An arginine flanked by hydrophobic residues stood out on the binding site of the target, a MarR family EPS-associated transcriptional regulator from Betaproteobacteria. The starting design, an 87-residue minibinder, met it with two glutamates and laid its first helix along the surrounding surface.

Target sequence: MTLQEQAHLRILKMISDEPQISQRALADRLGISVGKANYLIKALAGKGLIKLENLQHTQGVKAKLKKVTYLLTPKGIMERISLTRNYLARMEEEYEALKAEVAVLDREEASKLIAGRNYK

Starting binder: MTMAEAMLEILEDEDMLMNILFKQAVENGSPNAEEMGKLLEEFKKAFKSFKETFERYKKEGSPELMKELMSQFARAEKAFEKFMKLS

Predicted structure:
């Protein structure tokens, strides 16, 4: 998984958890500049993985507030599934490798016990 | 992130995606909408079981509960894959 793919996964998760997250907050959590965060957001939107919506909260005598809300598209959800499946596949490989190592150690321990009895 | 948490995140996303696609299929009059609805119900049933086992796994993780999670995950994934072939 590339550094860009890791950044995309983290952005897609943060947006899902906080649809109104500011680009500054997103940049701070990623440890990158606000300009880089803006670039990555625009790249995801350009790929059709997210949509940006402007929301106006009030009408009347008070000034209207503009608020950006991020939405994952079906394509964006599918991309996050794919990235998380790749992560899961690596964890399953590590889990199976660990199980195999434990089984080898258990057989080695049993062999030593049998050998010790044979020398008595 | 743990293996159980990764499975949960996948199922949560799949549930979200299936709900969106099923709604679209019904609105568009897809001939597959009825079968898609049945597969969605199969998925939700397996996902419900997964969530119940996941709560127990968080309290006292064991190889037996992990095996149960993996089985429930595989069942949900099978329903999801069939659903996506129709959509």
């Amino acid at each position: 998984m590339t550094l860009q793919e890791q950044a995309h996964l983290r952005i897609l998760k943060m947006i899902s958890d906080e649809p109104q997250i500011s680009q500054r907050a997103l940049a701070d959590r990623l440890g990158i500049s606000v300009g880089k965060a803006n670039y990555l957001i625009k790249a995801l939107a350009g790929k059709g993985l997210i949509k940006l919506e402007n929301l106006q909260h009030t009408q009347g005598v008070k000034a209207k507030l503009k608020k950006v809300t991020y939405l994952l598209t079906p394509k964006g959800i599918m991309e996050r599934i794919s990235l998380t499946r790749n992560y899961l596949a690596r964890m399953e490989e590590e889990y199976e490798a660990l199980k195999a190592e434990v089984a080898v150690l258990d057989r080695e321990e049993a062999s030593k016990l049998i050998a010790g009895r044979n020398y008595k | 992130m743990t293996m159980a948490e990764a499975m949960l995140e996948i199922l949560e996303d799949e549930d979200m995606l299936m709900n969106i696609l099923f709604k679209q299929a019904v609105e568009n009059g897809s001939p597959n909408a009825e079968e898609m609805g049945k597969l969605l119900e199969e998925f939700k049933k397996a996902f419900k079981s997964f969530k119940e086992t996941f709560e127990r796994y968080k309290k006292e993780g064991s190889p037996e509960l992990m095996k149960e999670l993996m089985s429930q995950f595989a069942r949900a994934e099978k329903a999801f894959e069939k659903f996506m072939k129709l959509s």

Nothing was measured in a laboratory: all structures and effects were computed. Each step made swaps in the best binder so far, called the incumbent, and they were carried forward only where stated.

## Step 1: positions 3, 16 and 77

Swapping methionine 3 to proline, methionine 16 to tryptophan and glutamate 77 to glutamine likely gave a far poorer binder than the starting design. Pro3 lost target Glu92 and Tyr95, Trp16 reached target Ser16 and Leu72, and Gln77 reduced a salt bridge with target Arg85 to a hydrogen bond. No single swap could be blamed.

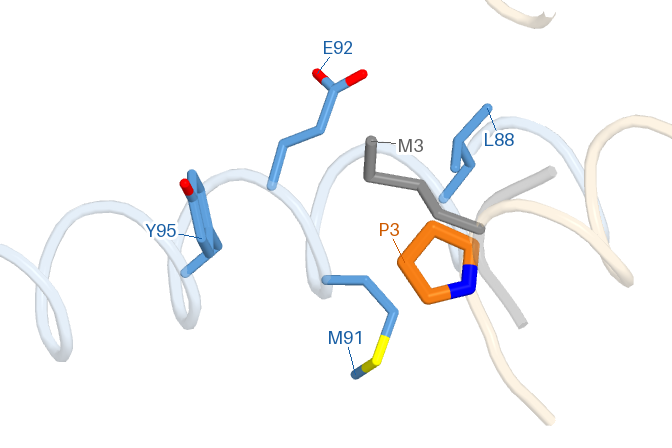
Methionine 3 to proline, with the old side chain gray, the new one orange and target Leu88, Met91, Glu92 and Tyr95 blue. The close-ups each come from a single predicted structure, whose polar contacts are dashed; some don't hold up in repeat predictions, and the text doesn't count them.

## Step 2: positions 7, 14 and 20

Carrying methionine 7 to threonine, glutamate 14 to leucine and isoleucine 20 to leucine, the modelled complex appeared far less stable than the incumbent. The binder could not be placed reliably. Removing Glu14's salt bridge to target Arg85 may have contributed.

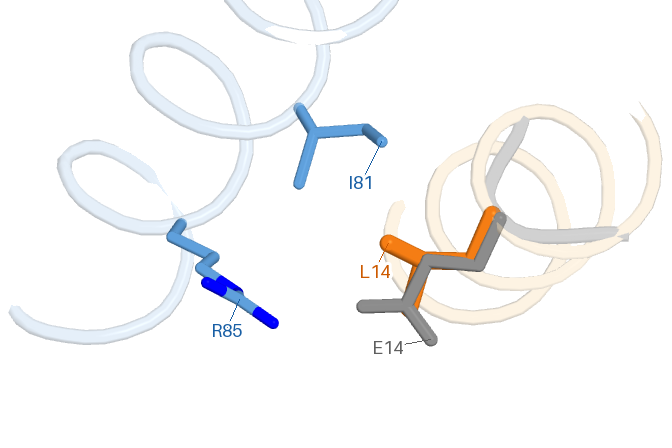
Glutamate 14 to leucine, overlaid on the earlier pose beside target Ile81 and Arg85.

## Step 3: positions 7, 54 and 56

With methionine 7 to arginine, phenylalanine 54 to leucine and arginine 56 to lysine, binding was expected to increase, and this variant became the incumbent. Arg7 still lay against target Leu88 and added a salt bridge to target Glu92, as its long stem and charged tip allow. This probably outweighed the loss of other contacts with target Tyr87 and Leu88. Positions 54 and 56, on the second helix, made no lasting target contact, though their share was not isolated.

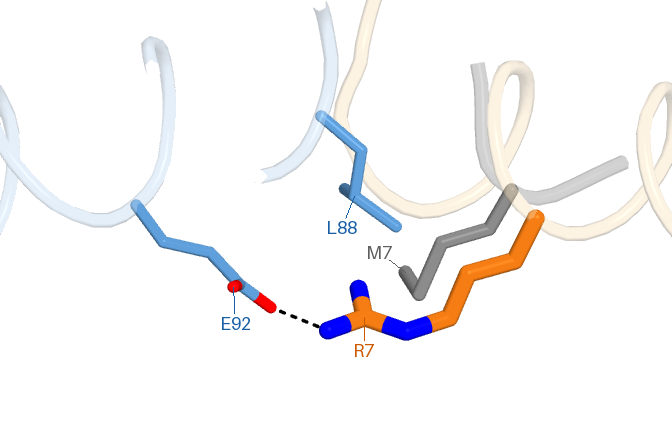
Methionine 7 to arginine, beside target Leu88 and Glu92.

## Step 4: position 16

Swapping methionine 16 to phenylalanine left predicted binding on par with the incumbent. The ring rested on target Ile77, as methionine had, and found no new partner.

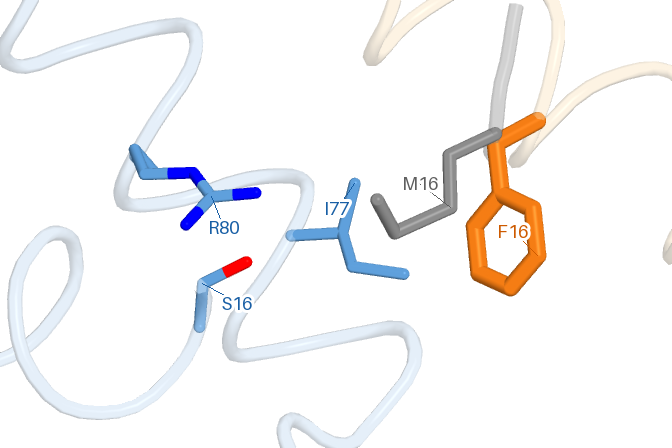
Methionine 16 to phenylalanine, near target Ser16, Ile77 and Arg80.

## Step 5: position 16

Carrying methionine 16 to tryptophan, the modelled complex appeared more stable than the incumbent, and the swap was kept. Trp16 retained target Ile77 and extended to Leu72 on a target strand. The larger indole ring apparently spanned hydrophobic surface beyond the reach of methionine or phenylalanine.

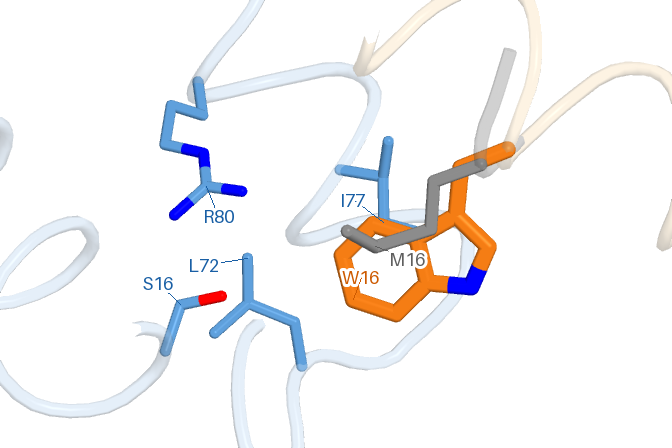
Methionine 16 to tryptophan, near target Ser16, Leu72, Ile77 and Arg80.

## Step 6: position 77

With glutamate 77 to glutamine, binding was expected to stay level with the incumbent. This third-helix residue traded its salt bridge with target Arg85 for a hydrogen bond, which perhaps sufficed because binder Glu14 still supplied a countercharge.

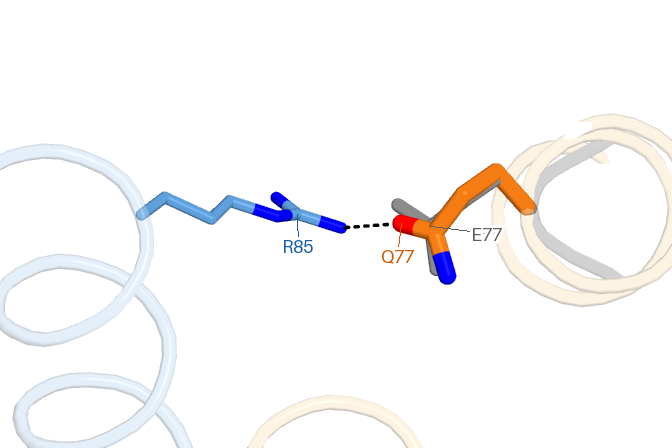
Glutamate 77 to glutamine, beside target Arg85.

## Step 7: positions 3, 16 and 82

Swapping methionine 3 to proline, tryptophan 16 to lysine and lysine 82 to glutamate was predicted to give a poorer binder than the incumbent. Pro3 only grazed target Leu88 and Met91, and position 82 had no stable target partner. Lys16 gave up target Leu72 and Ile77 and brought positive charge near target Arg80, a plausible source of repulsion.

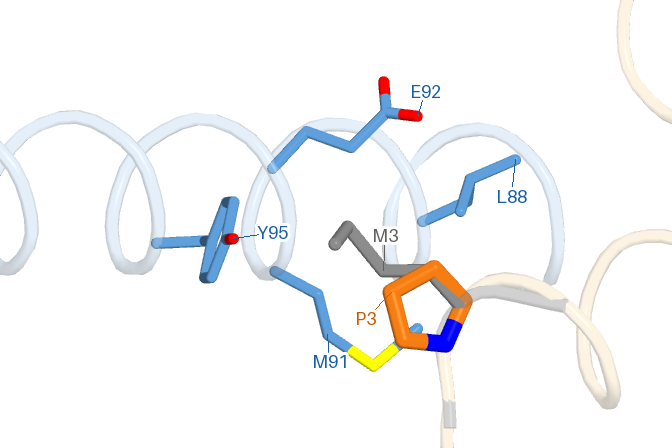
Methionine 3 to proline, near target Leu88, Met91, Glu92 and Tyr95.

## Step 8: positions 14, 16 and 55

Carrying glutamate 14 to glutamine, tryptophan 16 to arginine and glutamate 55 to alanine, the modelled complex appeared less stable than the incumbent. Gln14 kept target Ile81 but lost the bridge to target Arg85, while Arg16 merely brushed target Ser16 and Ile77. Either loss could have mattered; position 55 did not engage the target.

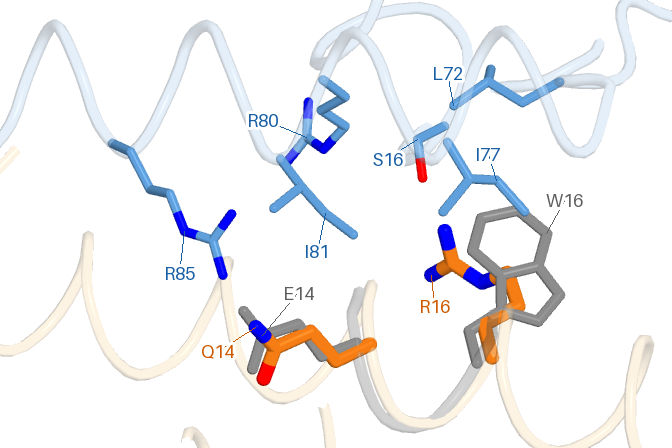
Tryptophan 16 to arginine and glutamate 14 to glutamine, near target Leu72, Ile77, Ile81 and Arg85.

## Step 9: position 16

With tryptophan 16 to glutamine, binding was expected to decrease relative to the incumbent. The smaller, polar side chain still met target Ile77 but not Leu72, supporting the inference that tryptophan's reach mattered.

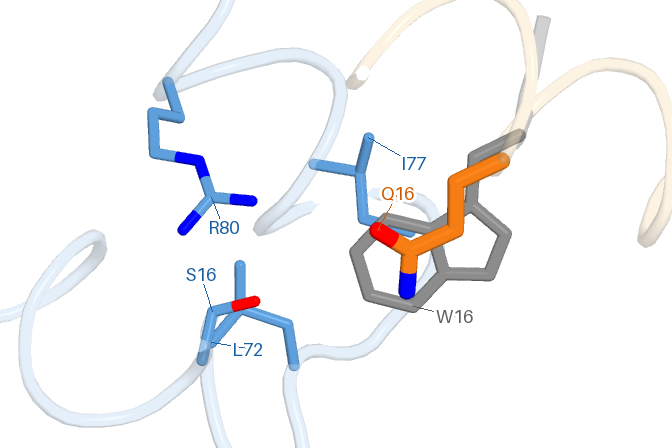
Tryptophan 16 to glutamine, near target Ser16, Leu72, Ile77 and Arg80.

## Step 10: positions 1, 2 and 10

Swapping methionine 1 to valine, threonine 2 to methionine and isoleucine 10 to glutamate was predicted to give a far poorer binder than the incumbent. No dependable arrangement of the complex emerged. Ile10 had sat mid-interface against target Thr84 and Arg85, where burying a charge may have been costly, but Met1's contact with target Tyr87 was also at stake.

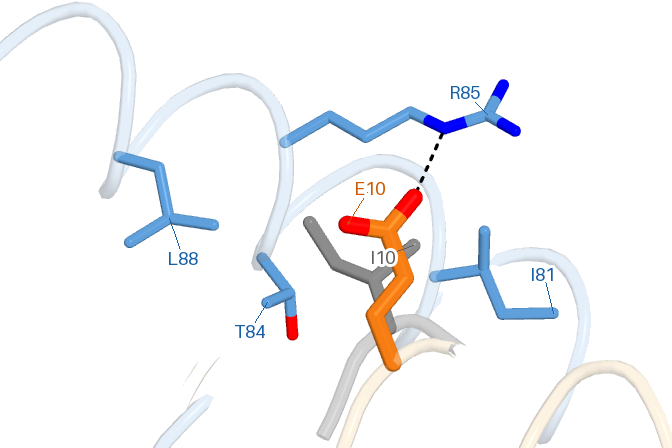
Isoleucine 10 to glutamate, with target Ile81, Thr84, Arg85 and Leu88.

## Step 11: positions 13, 14 and 84

Carrying aspartate 13 to glutamine, glutamate 14 to leucine and methionine 84 to asparagine, the modelled complex appeared less stable than the incumbent. Positions 13 and 14 kept target Ile81 but lost their respective bridges to target Arg80 and Arg85, and position 84 lost a faint contact with target Met78. A new bridge from binder Glu9 to target Arg80 apparently did not compensate.

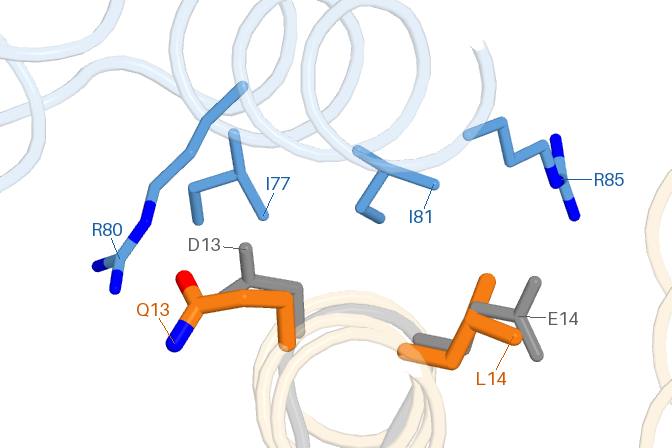
Aspartate 13 to glutamine and glutamate 14 to leucine, near target Ile77, Arg80, Ile81 and Arg85.

## Step 12: position 13

With aspartate 13 to threonine, binding was expected to stay level with the incumbent. Thr13 lay against target Arg80 and Ile81 without a salt bridge. Binder Glu9 took over the pairing with Arg80, and binder Leu17 the contact with target Ile77, which may have covered the losses.

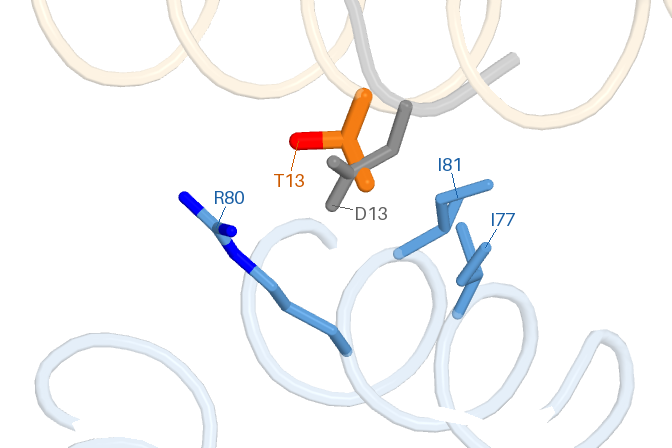
Aspartate 13 to threonine, beside target Ile77, Arg80 and Ile81.

## Step 13: positions 6, 10 and 80

Swapping alanine 6 to leucine, isoleucine 10 to tyrosine and phenylalanine 80 to tyrosine was predicted to give a far poorer binder than the incumbent. Leu6 added target Thr84 and Tyr87, Tyr10 added target Ile81, Leu88 and a hydrogen bond to Arg85, and binder Tyr80 stayed marginal. However, Met1 lost target Tyr87, and Met3 lost target Glu92 and Tyr95, suggesting that the added bulk displaced the start of the binder.

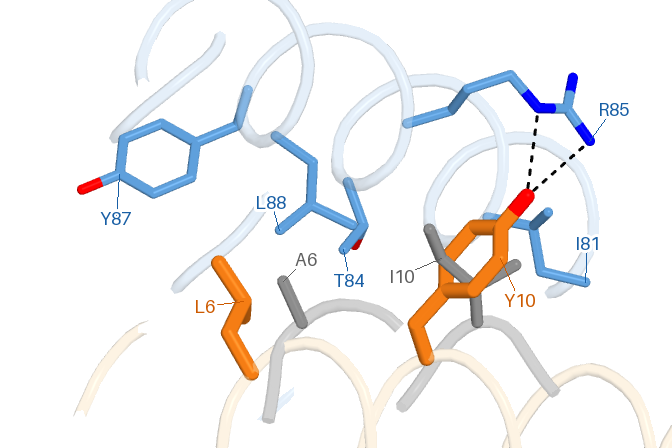
Isoleucine 10 to tyrosine and alanine 6 to leucine, near target Thr84, Arg85, Tyr87 and Leu88.

## Step 14: position 2

Carrying threonine 2 to serine, the modelled complex appeared as stable as the incumbent. Either residue in this loop only skimmed target Met91, so the missing methyl group probably mattered little.

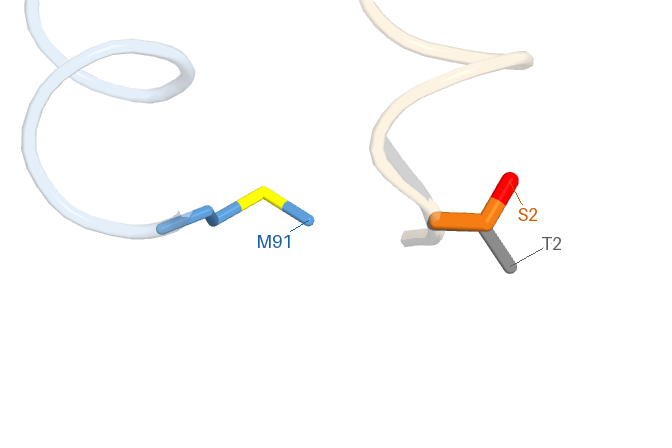
Threonine 2 to serine, beside target Met91.

## Step 15: position 3

With methionine 3 to proline, binding was expected to match the incumbent's. Pro3 kept target Met91 but lost Leu88, Glu92 and Tyr95, so those contacts seemed dispensable, and a helix's first turn often accepts proline. Each swap from step 1 had now done no harm singly, albeit in later incumbents, leaving that large drop unexplained.

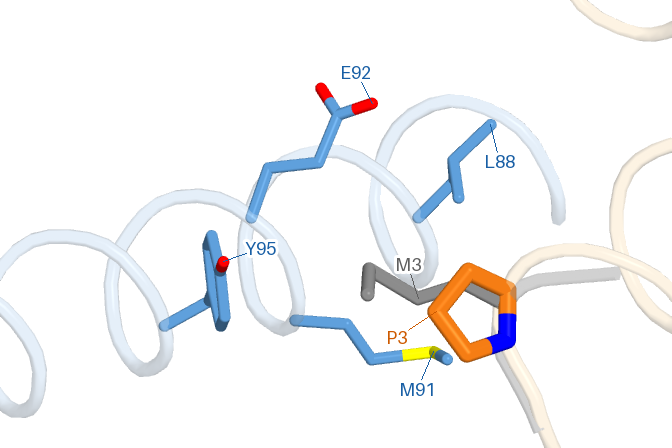
Methionine 3 to proline, near target Leu88, Met91, Glu92 and Tyr95.

## Step 16: position 13

Swapping aspartate 13 to isoleucine was predicted to give a far poorer binder than the incumbent. Like threonine, Ile13 met target Arg80 and Ile81 while binder Glu9 took over the salt bridge. This time, however, Trp16 lost target Leu72 and Leu17 lost target Pro74, suggesting that the larger side chain disturbed its neighbors.

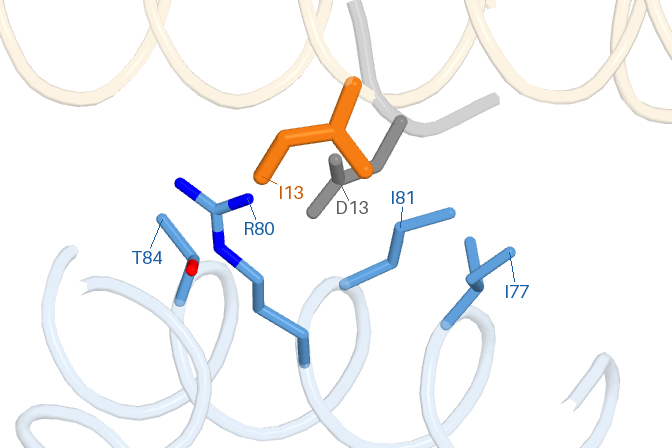
Aspartate 13 to isoleucine, near target Ile77, Arg80, Ile81 and Thr84.

## Step 17: position 13

Carrying aspartate 13 to tryptophan, the modelled complex appeared far less stable than the incumbent. Trp13 spread over target Ser16, Leu72, Ile77, Arg80 and Ile81, apparently crowding binder Trp16 off Leu72. Binder Glu9 also switched its salt bridge from target Lys13 to Arg80.

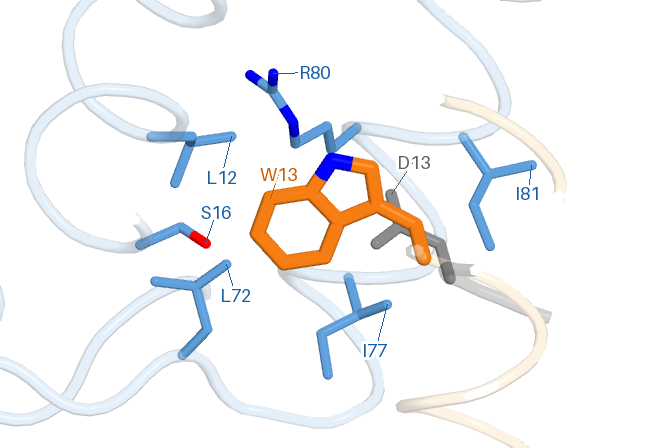
Aspartate 13 to tryptophan, near target Ser16, Leu72, Ile77, Arg80 and Ile81.

## Step 18: position 3

With methionine 3 to phenylalanine, binding was expected to stay level with the incumbent. The ring covered target Leu88, Met91, Glu92 and Tyr95, just as methionine had.

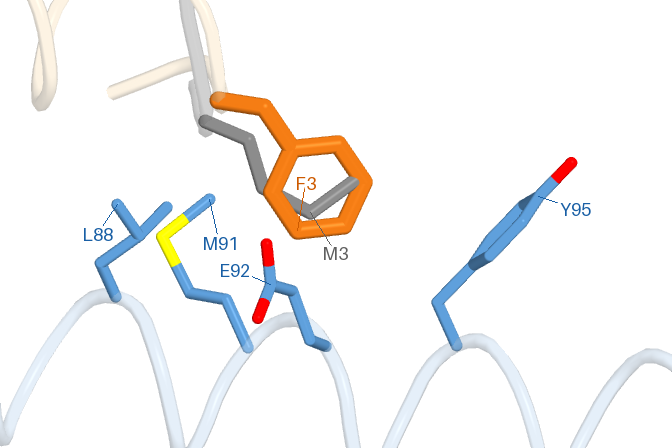
Methionine 3 to phenylalanine, near target Leu88, Met91, Glu92 and Tyr95.

## What the predictions favored

The best design came from step 5 and combined methionine 7 to arginine, methionine 16 to tryptophan, phenylalanine 54 to leucine and arginine 56 to lysine. It was predicted to bind far better than the starting design, through a confidently modelled interface.

Final binder: MTMAEARLEILEDEDWLMNILFKQAVENGSPNAEEMGKLLEEFKKAFKSFKETLEKYKKEGSPELMKELMSQFARAEKAFEKFMKLS

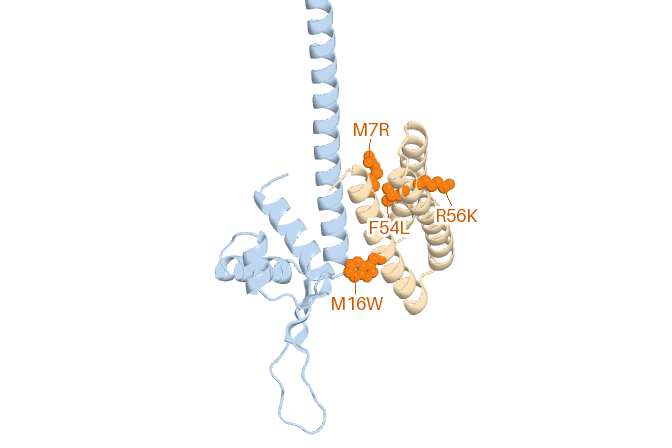
The final complex, with the target pale blue, the binder pale orange and side chains differing from the start as orange spheres.

The predictions favored a first helix combining hydrophobic contacts with complementary charges. The clearest preference was tryptophan at binder position 16, spanning target Leu72 and Ile77. Combined swaps suggested, less firmly, arginine at 7 for target Glu92, isoleucine at 10 against target Thr84 and Arg85, and glutamate at 14 for that same arginine. Position 13, facing target Arg80, suited a small polar residue, aspartate or threonine, while positions 2, 3 and 77 tolerated the single swaps tried.

The predictions disfavored larger hydrophobic residues at 13 and glutamine at 16. Within combined swaps, they also went against positive charge at 16, a neutral residue at 14, an acid at 10 and added bulk at 6 and 10.